# Side-chain swaps in a minibinder for a halobacterial nucleic acid-binding protein

A binder at this site had to cover a chemically mixed surface, where leucines and aromatic rings lay among charged side chains and exposed backbone. Covering greasy groups is usually favorable, but a polar group that loses its water needs a new partner. The target was a nucleic acid-binding protein from Halobacteria, possibly a single domain of it, and the binder had 73 residues. All structures were predictions, and effects on binding were computed from them, not measured.

Target sequence: MVVVADTSALVSLAIASNERPIRLLFTEYDVQVPPAVVEELEEIAAHDDAHAEAATRVLGHLAEEHIRQPSEQPEYPLDEGETAAIALANEVNAEIFLCDEYGELSTVHALLSGSRLLTTPKMIEALVVRDVLSAEDARVALSEMVDERSWRNNSYVRQFLARFRD

Starting binder: SESLKKLDELYDFFKNYPMPEAFRQETLDKIEEVKKSSEKMKKIYIEIFQRLKEKLLKYPGGKYPKLDIGGDN

Predicted starting complex, target first:
């Protein structure tokens, strides 16, 4: 199952201090990213904060087989990394596009040709459903992601968390 | 103007068509933001919103299986 992910989603999943969500993403799925996402991860990793630490973890999982340049990159009203990732997902017919750009999800969804759009809380849930991540580890990871990304007032995340606890 | 009329028509569609409420809210907010932008940007987003509308219409009743983004219906 091919997953194309943007930079923000990879950083989010790598926030968990035990590294299980990001490790499981790479073991359970065929992850692909364009070079523009790698460049963005390298820029984030050059800082000295928690996001830089998460980006460094992501870079540790990326190998040559995960990195693929899209053949064409259309002009979308999105940043370069997001545009390249959508173009790649459409080119390779990825089953999942993993993205945390809240406020842009309608735009991203409209531009995807056939991929299922997932946010990182839904990916955490998918790993629990696959029985590779425990419900307790998922709750811990989600708590760390919410705190670090300041998602307490995000309506997608609040609705997800209410449903997930049930 | 012609672009504003199209954006108002798209707004009314997304306001009334069945979809997850967080996704609807984001979509409506984006249309209002776009109405304040340049004519070039309006035309780009009108095409994007028309693509989204077309996708939703293929699955009446808001049962579009690729809107699994953490919102509820």
């Amino acid at each position: 199952m091919v997953v194309v992910a943007d930079t923000s989603a990879l950083v989010s999943l790598a926030i968990a201090s035990n590294e299980r969500p990001i490790r499981l993403l790479f073991t359970e799925y065929d992850v692909q990213v364009p070079p523009a996402v790698v460049e963005e991860l390298e820029e984030i990793a050059a800082h000295d904060d928690a996001h830089a630490e998460a980006a460094t973890r992501v870079l540790g999982h990326l190998a040559e087989e995960h990195i693929r340049q899209p053949s064409e990159q259309p002009e979308y009203p999105l940043d370069e990394g997001e545009t390249a990732a959508i173009a790649l997902a459409n080119e390779v017919n990825a089953e999942i596009f993993l993205c945390d750009e809240y406020g842009e999800l309608s735009t991203v969804h409209a531009l995807l040709s056939g991929s299922r759009l997932l946010t990182t809380p839904k990916m955490i849930e998918a790993l629990v459903v696959r029985d590779v991540l425990s419900a307790e580890d998922a709750r811990v990871a989600l708590s760390e992601m919410v705190d670090e990304r300041s998602w307490r007032n995000n309506s997608y995340v609040r609705q997800f968390l209410a449903r997930f606890r049930d | 103007s012609e672009s504003l009329k199209k954006l108002d028509e798209l707004y009314d569609f997304f306001k009334n068509y069945p979809m997850p409420e967080a996704f609807r809210q984001e979509t409506l907010d984006k249309i209002e933001e776009v109405k304040k932008s340049s004519e070039k940007m309006k035309k780009i987003y009108i095409e994007i919103f028309q693509r989204l509308k077309e996708k939703l219409l293929k699955y009446p009743g808001g049962k579009y299986p690729k809107l699994d983004i953490g919102g509820d219906n």

The binder's second and third helices faced the target's L105-to-L111 helix and the nearby P77 and Y156, while its tail followed the target's R116-to-L118 strand. Each step applied swaps to the best design so far and was compared with it.

## 1. I48->V and R51->E

This pair was expected to make a weaker binder. The binder's I48, in helix 3, had rested against the target's P77, T107 and L111, but the shorter valine reached only T107. E51 also lost arginine's faint contact with target L111. Reduced nonpolar coverage may have mattered, though the charge reversal could have too. The starting design stayed.

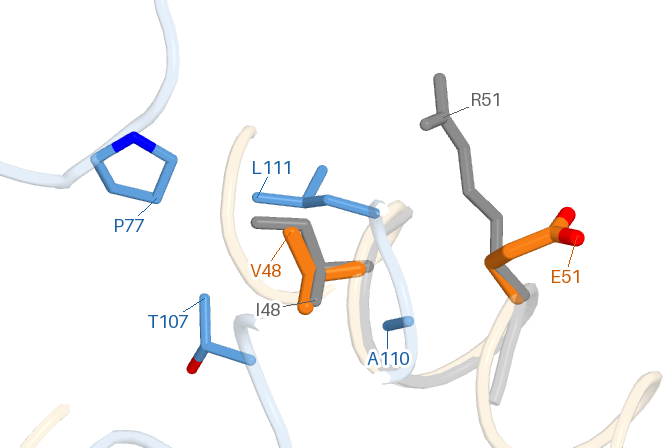
I48->V and R51->E near target P77, T107, A110 and L111, with old side chains gray, new ones orange and target residues blue. These views use one predicted model apiece and draw its polar contacts as dashes; the text goes by what most predictions agree on, which may be fewer bonds.

## 2. R51->L and Y64->D

By the model, this variant was more likely to bind, and both swaps were carried forward. In the binder's tail, D64 kept tyrosine's hydrogen bond to target H109 without the ring's packing. L51 only grazed target A110, which the binder's L52 now packed against. A compact acid is a reasonable partner for histidine, but neither swap could be credited alone.

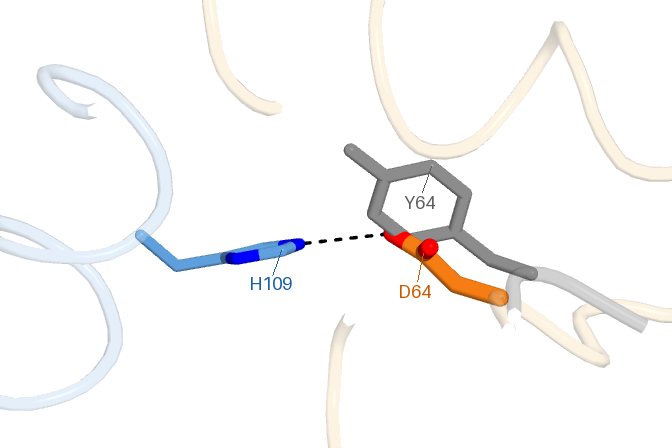
Y64->D beside target H109.

## 3. E21->Q and E26->S

A weaker binder was predicted, and the swaps were dropped. Position 21 brushed target Q159 either way. The binder's E26, in helix 2, had hydrogen-bonded to the target backbone at G103, L105 and S106, and to the S106 and Y156 side chains. Carboxylates suit the free backbone NH groups at the start of a helix. Serine reached only Y156, which probably explained the decline.

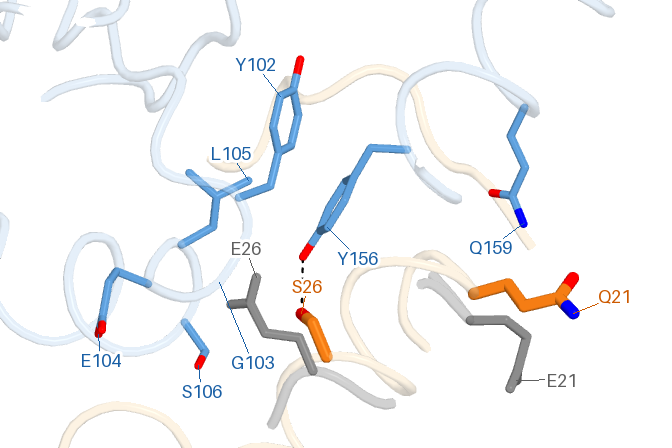
E26->S and E21->Q with target Y102 to S106, Y156 and Q159.

## 4. E26->P and M41->F

The model rated this variant far less likely to bind, so it was discarded. Proline barely met the target's Y102 and G103 and replaced none of glutamate's hydrogen bonds. It may also have distorted helix 2. In helix 3, F41 lost methionine's marginal contact with target P77.

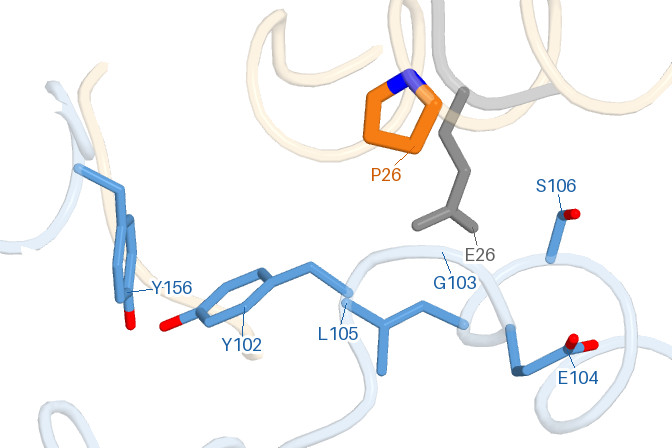
E26->P facing target Y102 to S106 and Y156.

## 5. Y17->H and D64->N

Predicted binding was about the same, and the step 2 design remained the best so far. Loop position 17 had no steady target contact with either ring. N64 hydrogen-bonded to target H109 as aspartate had, suggesting that this contact did not require a negative charge.

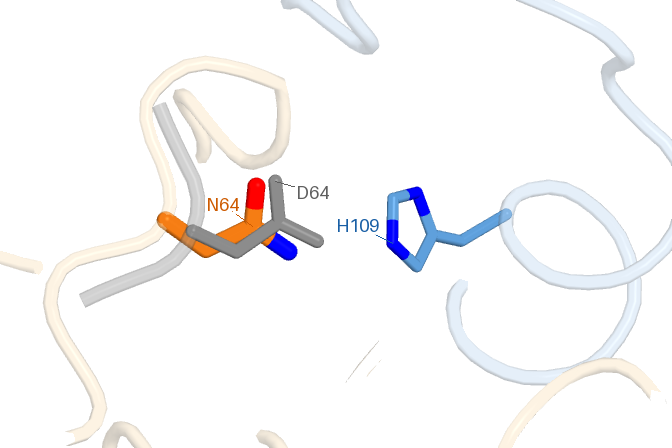
D64->N beside target H109.

## 6. F23->Y and D72->N

These swaps were expected to give a much weaker binder and were not kept. The binder's F23, in helix 2, had packed against target L105, S106 and H109. Tyrosine gained a hydrogen bond to H109 but lost L105, so its hydroxyl may have pulled the ring off a useful hydrophobic contact. Near the binder's end, N72 picked up a backbone hydrogen bond to target R163.

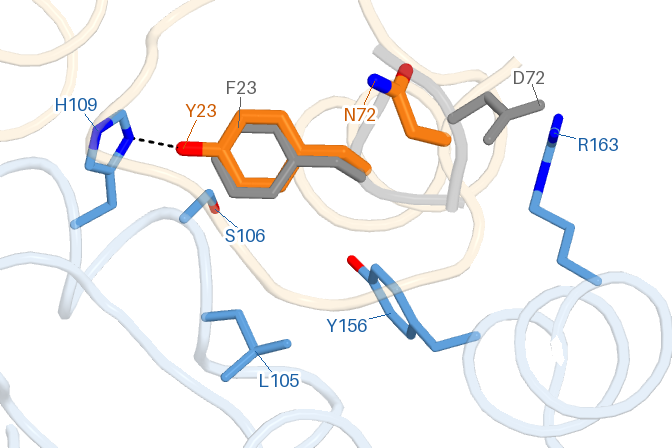
F23->Y and D72->N with target L105, S106, H109, Y156 and R163.

## 7. L51->A and L52->H

Binding became far less likely, by the model, and both leucines stayed. A51 skimmed target A110 much as leucine had. H52 left the target's H109 and A110 for S106, and the binder's T27 lost its packing there. A polar ring may have fitted poorly where an aliphatic side chain had sat.

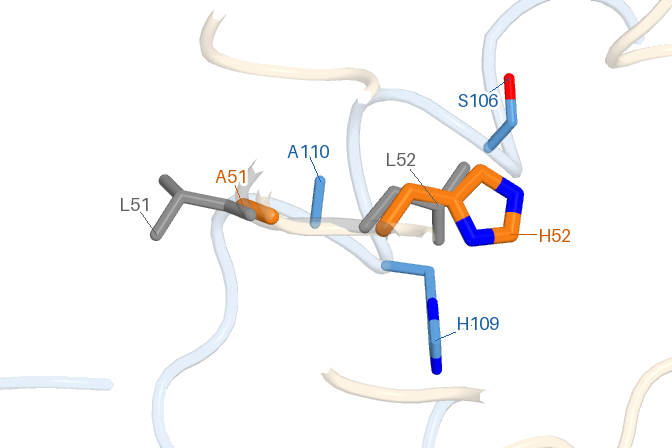
L52->H and L51->A near target S106, H109 and A110.

## 8. K40->R and L52->F

The prediction was for a much weaker binder, so neither swap survived. R40, in helix 3, scarcely reached target E75. F52 held on to target H109 but traded A110 for S106, and the binder's T27 again lost S106. Since both a polar and a nonpolar ring had done this, shape seemed a likelier problem than polarity alone.

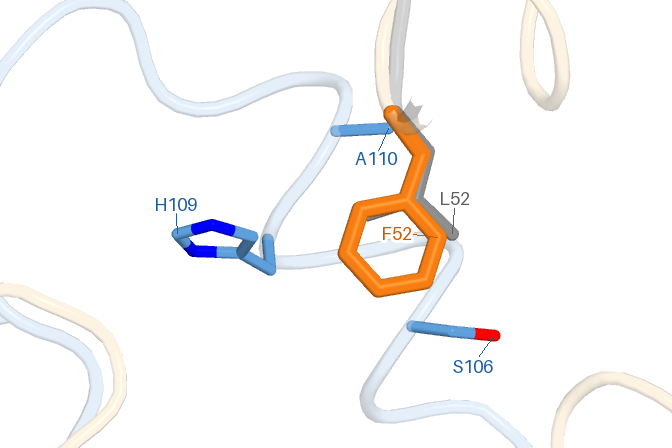
L52->F near target S106, H109 and A110.

## 9. E26->Y and K55->H

This combination was far less likely to bind in the model and was set aside. Y26 packed on target Y102 and L105 and hydrogen-bonded to N154, but gave up glutamate's bonds. At the other end of the same target helix, the binder's K55 had bonded to the backbone of H109 and L112, where exposed carbonyls suit an ammonium group. H55 merely lay against A110. Losing polar contacts at both ends plausibly added up.

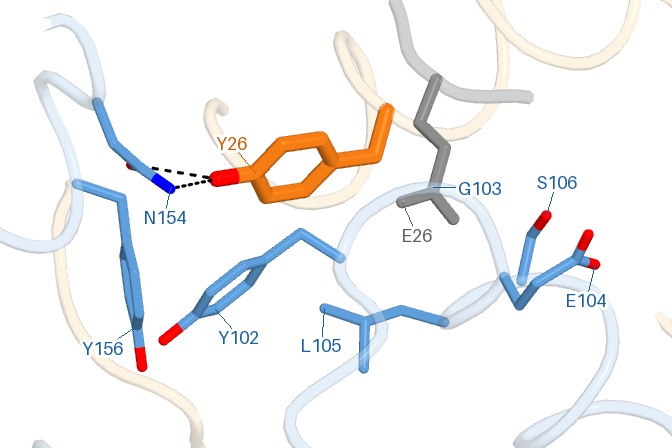
E26->Y with target Y102 to S106, N154 and Y156.

## 10. K66->R and I69->Y

The variant was expected to bind more weakly and was rejected. In the tail, R66 moved lysine's hydrogen bond from the backbone of target G114 to that of S113. Y69 kept isoleucine's packing on target L117, T119 and Y156 and added L118. However, the binder's D68 lost its backbone pairing with L117, hinting that the bulkier residues had shifted the tail.

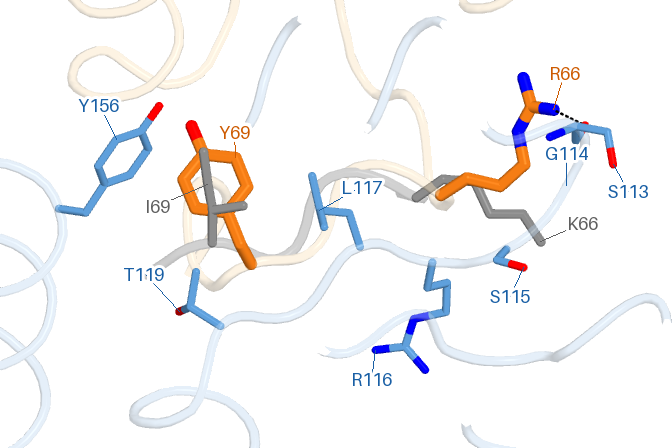
I69->Y and K66->R along target S113 to L117, T119 and Y156.

## 11. E21->D and A22->I

The model made this one less likely to bind, and it went no further. D21 lost a faint contact with target Q159. I22 reached Q159 while keeping alanine's packing on S155 and Y156, but the binder's F23 lost target L105 and its E26 stopped packing on E104. The branched side chain may have nudged helix 2 out of place.

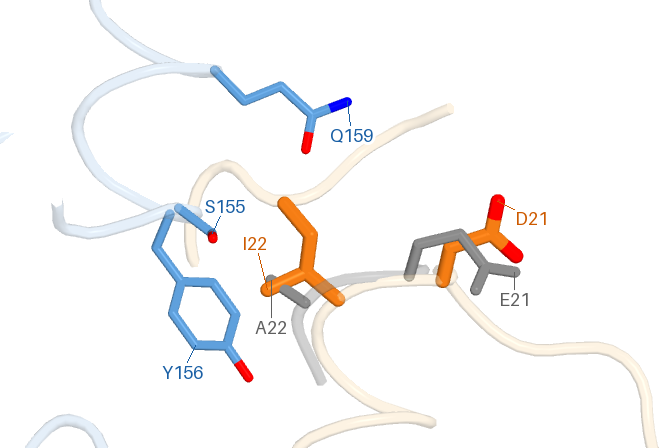
A22->I and E21->D near target S155, Y156 and Q159.

## 12. E26->Y and D68->E

An expected weakening of binding ruled out this pair. Y26 lay against target Y102, G103 and Y156 without glutamate's hydrogen bonds. The binder's D68 had formed salt bridges with target R116 and K122. The longer E68 kept R116 and added backbone pairing with T119, but missed K122. Either position could have been responsible.

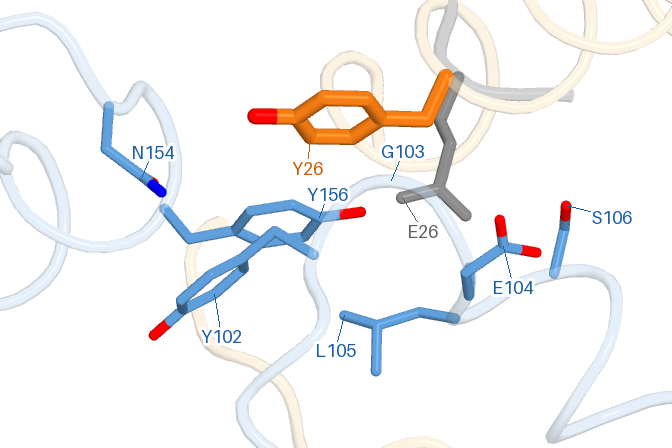
E26->Y among target Y102 to S106, N154 and Y156.

## 13. E26->N and K30->E

This design was predicted to be a weaker binder and was not retained. Like serine, N26 hydrogen-bonded only to target Y156. One turn along helix 2, E30 bonded to target S106 and T107 but gave up lysine's salt bridge with E104. It also brought a like charge near that glutamate, which may have added to the cost.

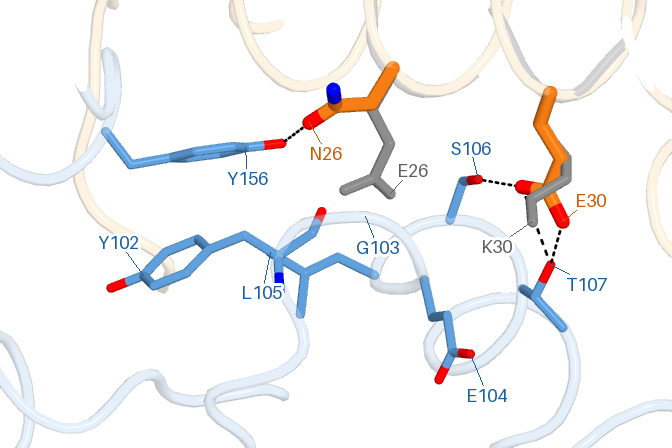
E26->N and K30->E with target Y102 to T107 and Y156.

## 14. K66->L and D72->N

The likelihood of binding barely changed, by the model, so the step 2 design stayed. L66 lost the hydrogen bond to target G114, yet packed on G114 and R116 and kept the backbone pairing with L117. A positive charge therefore seemed dispensable here. N72 only grazed target Q159 and R163, and its tolerance pointed to F23->Y as the likelier cause in step 6.

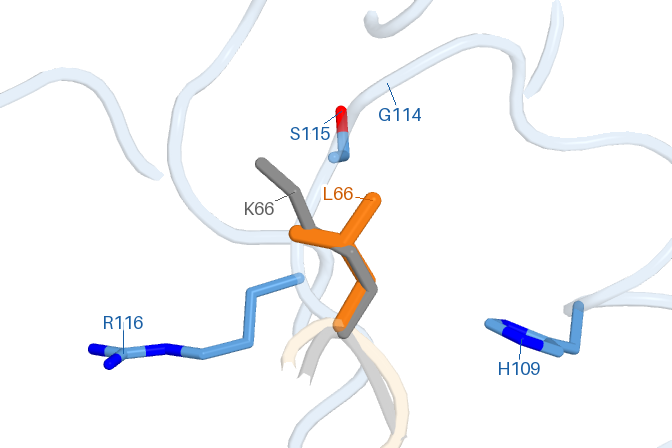
K66->L near target H109, G114, S115 and R116.

## 15. K58->P and G61->D

A stronger binder was expected from these swaps, and the variant became the best design so far. Both sat in the loop after helix 3, with no steady target contact before or after. Elsewhere, binder K66 gained packing on target G114 and binder D68 on K122, while binder T27 and L52 lost packing on S106 and H109, respectively. The contacts did not explain the gain. Adding proline and removing glycine might have stiffened the loop leading into the tail.

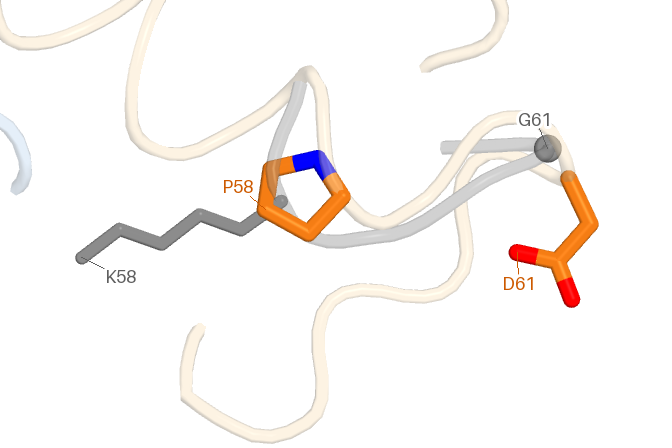
K58->P and G61->D, with no target residue close enough to be drawn.

## 16. T27->G and L67->N

By the model, binding was much less likely, and the swaps were abandoned. Position 27 barely met target S106 in either form, and N67 packed on target H109 as leucine had. Meanwhile, the binder's A22, F23 and E26 lost packing on target S155, L105 and E104, respectively. Glycine may have loosened helix 2, or asparagine may have been too polar for its place in the tail.

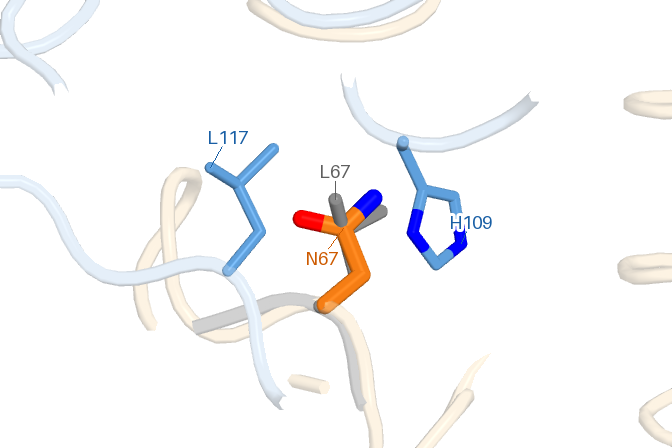
L67->N near target H109 and L117.

## 17. E26->W and I48->V

This variant was expected to bind about as well as the step 15 design, which stayed. W26 made none of glutamate's hydrogen bonds but packed on target Y102, L105 and Y156. V48 again reached only target T107, while the binder's T27 and L52 gained packing. The broad indole may have compensated in a way that smaller replacements could not. The result also cast doubt on blaming valine alone in step 1.

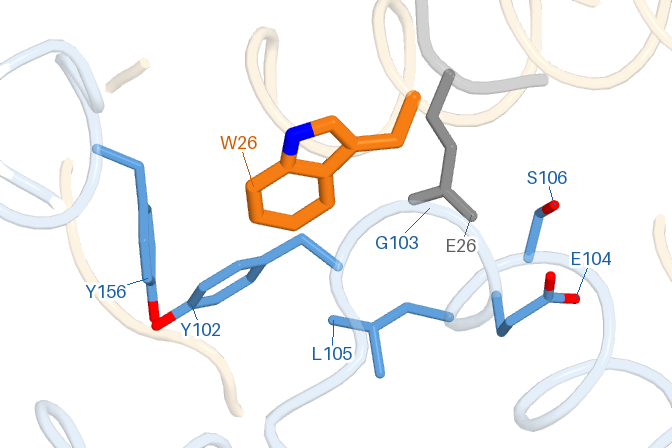
E26->W facing target Y102 to S106 and Y156.

## 18. F23->K and I44->Y

The model judged this variant far less likely to bind and could not place it reliably, so it was dropped. The binder's F23 had covered target L105, S106, H109 and Y156, and its I44, in helix 3, had rested on P77. Burying lysine's charge would probably be costly, and tyrosine might crowd P77, but no dependable contacts were available to check either idea.

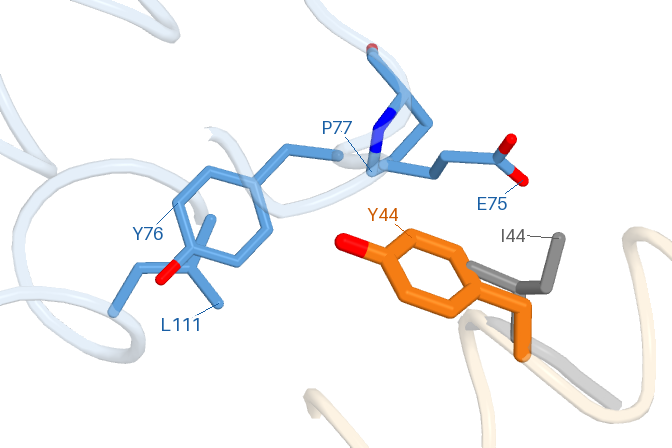
I44->Y near target E75, Y76, P77 and L111, with the variant laid onto the earlier design's pose.

## 19. K66->E and D72->N

A much weaker binder was predicted, with no trustworthy bound arrangement, and the swaps were discarded. The binder's K66 had hydrogen-bonded to the backbone of target G114 and packed on G114 and R116, while D72 had only grazed R163. Because D72->N had been tolerated alongside leucine in step 14, E66 was the likelier cause. A carboxylate would be a poor partner for a backbone carbonyl.

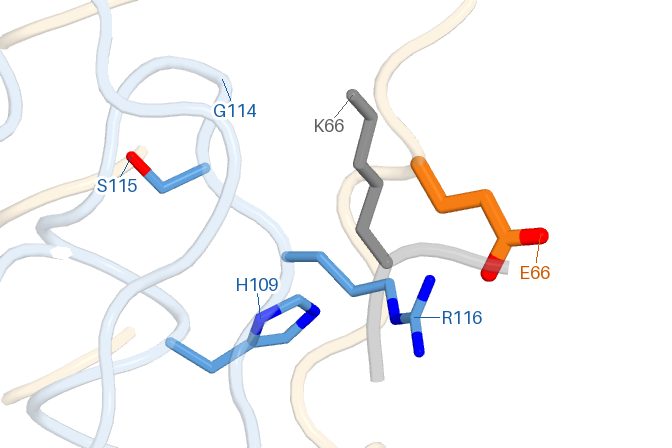
K66->E near target H109, G114, S115 and R116, with the variant laid onto the earlier design's pose.

## The final design

The best design overall came from step 15 and carried R51->L, K58->P, G61->D and Y64->D. It was expected to be a much stronger binder than the start, and its interface was predicted with confidence.

Final binder: SESLKKLDELYDFFKNYPMPEAFRQETLDKIEEVKKSSEKMKKIYIEIFQLLKEKLLPYPDGKDPKLDIGGDN

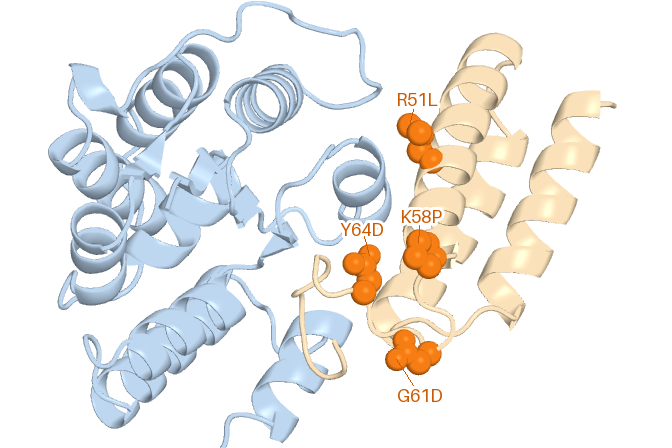
The final complex, with the target pale blue, the binder pale orange and the side chains that differ from the start as orange spheres.

## What this target wanted

On binder helix 2, the predictions favored phenylalanine at 23 over target L105 and H109, a small residue at 22, and lysine at 30 opposite target E104. Glutamate at 26 satisfied the backbone around target L105 and S106, and only tryptophan matched it, in a single paired trial. On helix 3, the favored pattern was aliphatic residues at 44, 48 and 52, with lysine at 55 bonding to the end of the target helix.

In the tail, the model favored a hydrogen-bonding residue at 64 and leucine at 67 beside target H109. Lysine or leucine worked at 66, with aspartate at 68 reaching target R116 and K122, and isoleucine at 69 against L117 and Y156. The loop pair P58 and D61 helped without direct contact.

The predictions argued against polar groups at binder position 23, rings at 52, short side chains or tyrosine at 26, glycine within helix 2 and an acid at 66. Because every swap had been tested with a partner, these preferences for single positions remained inferences.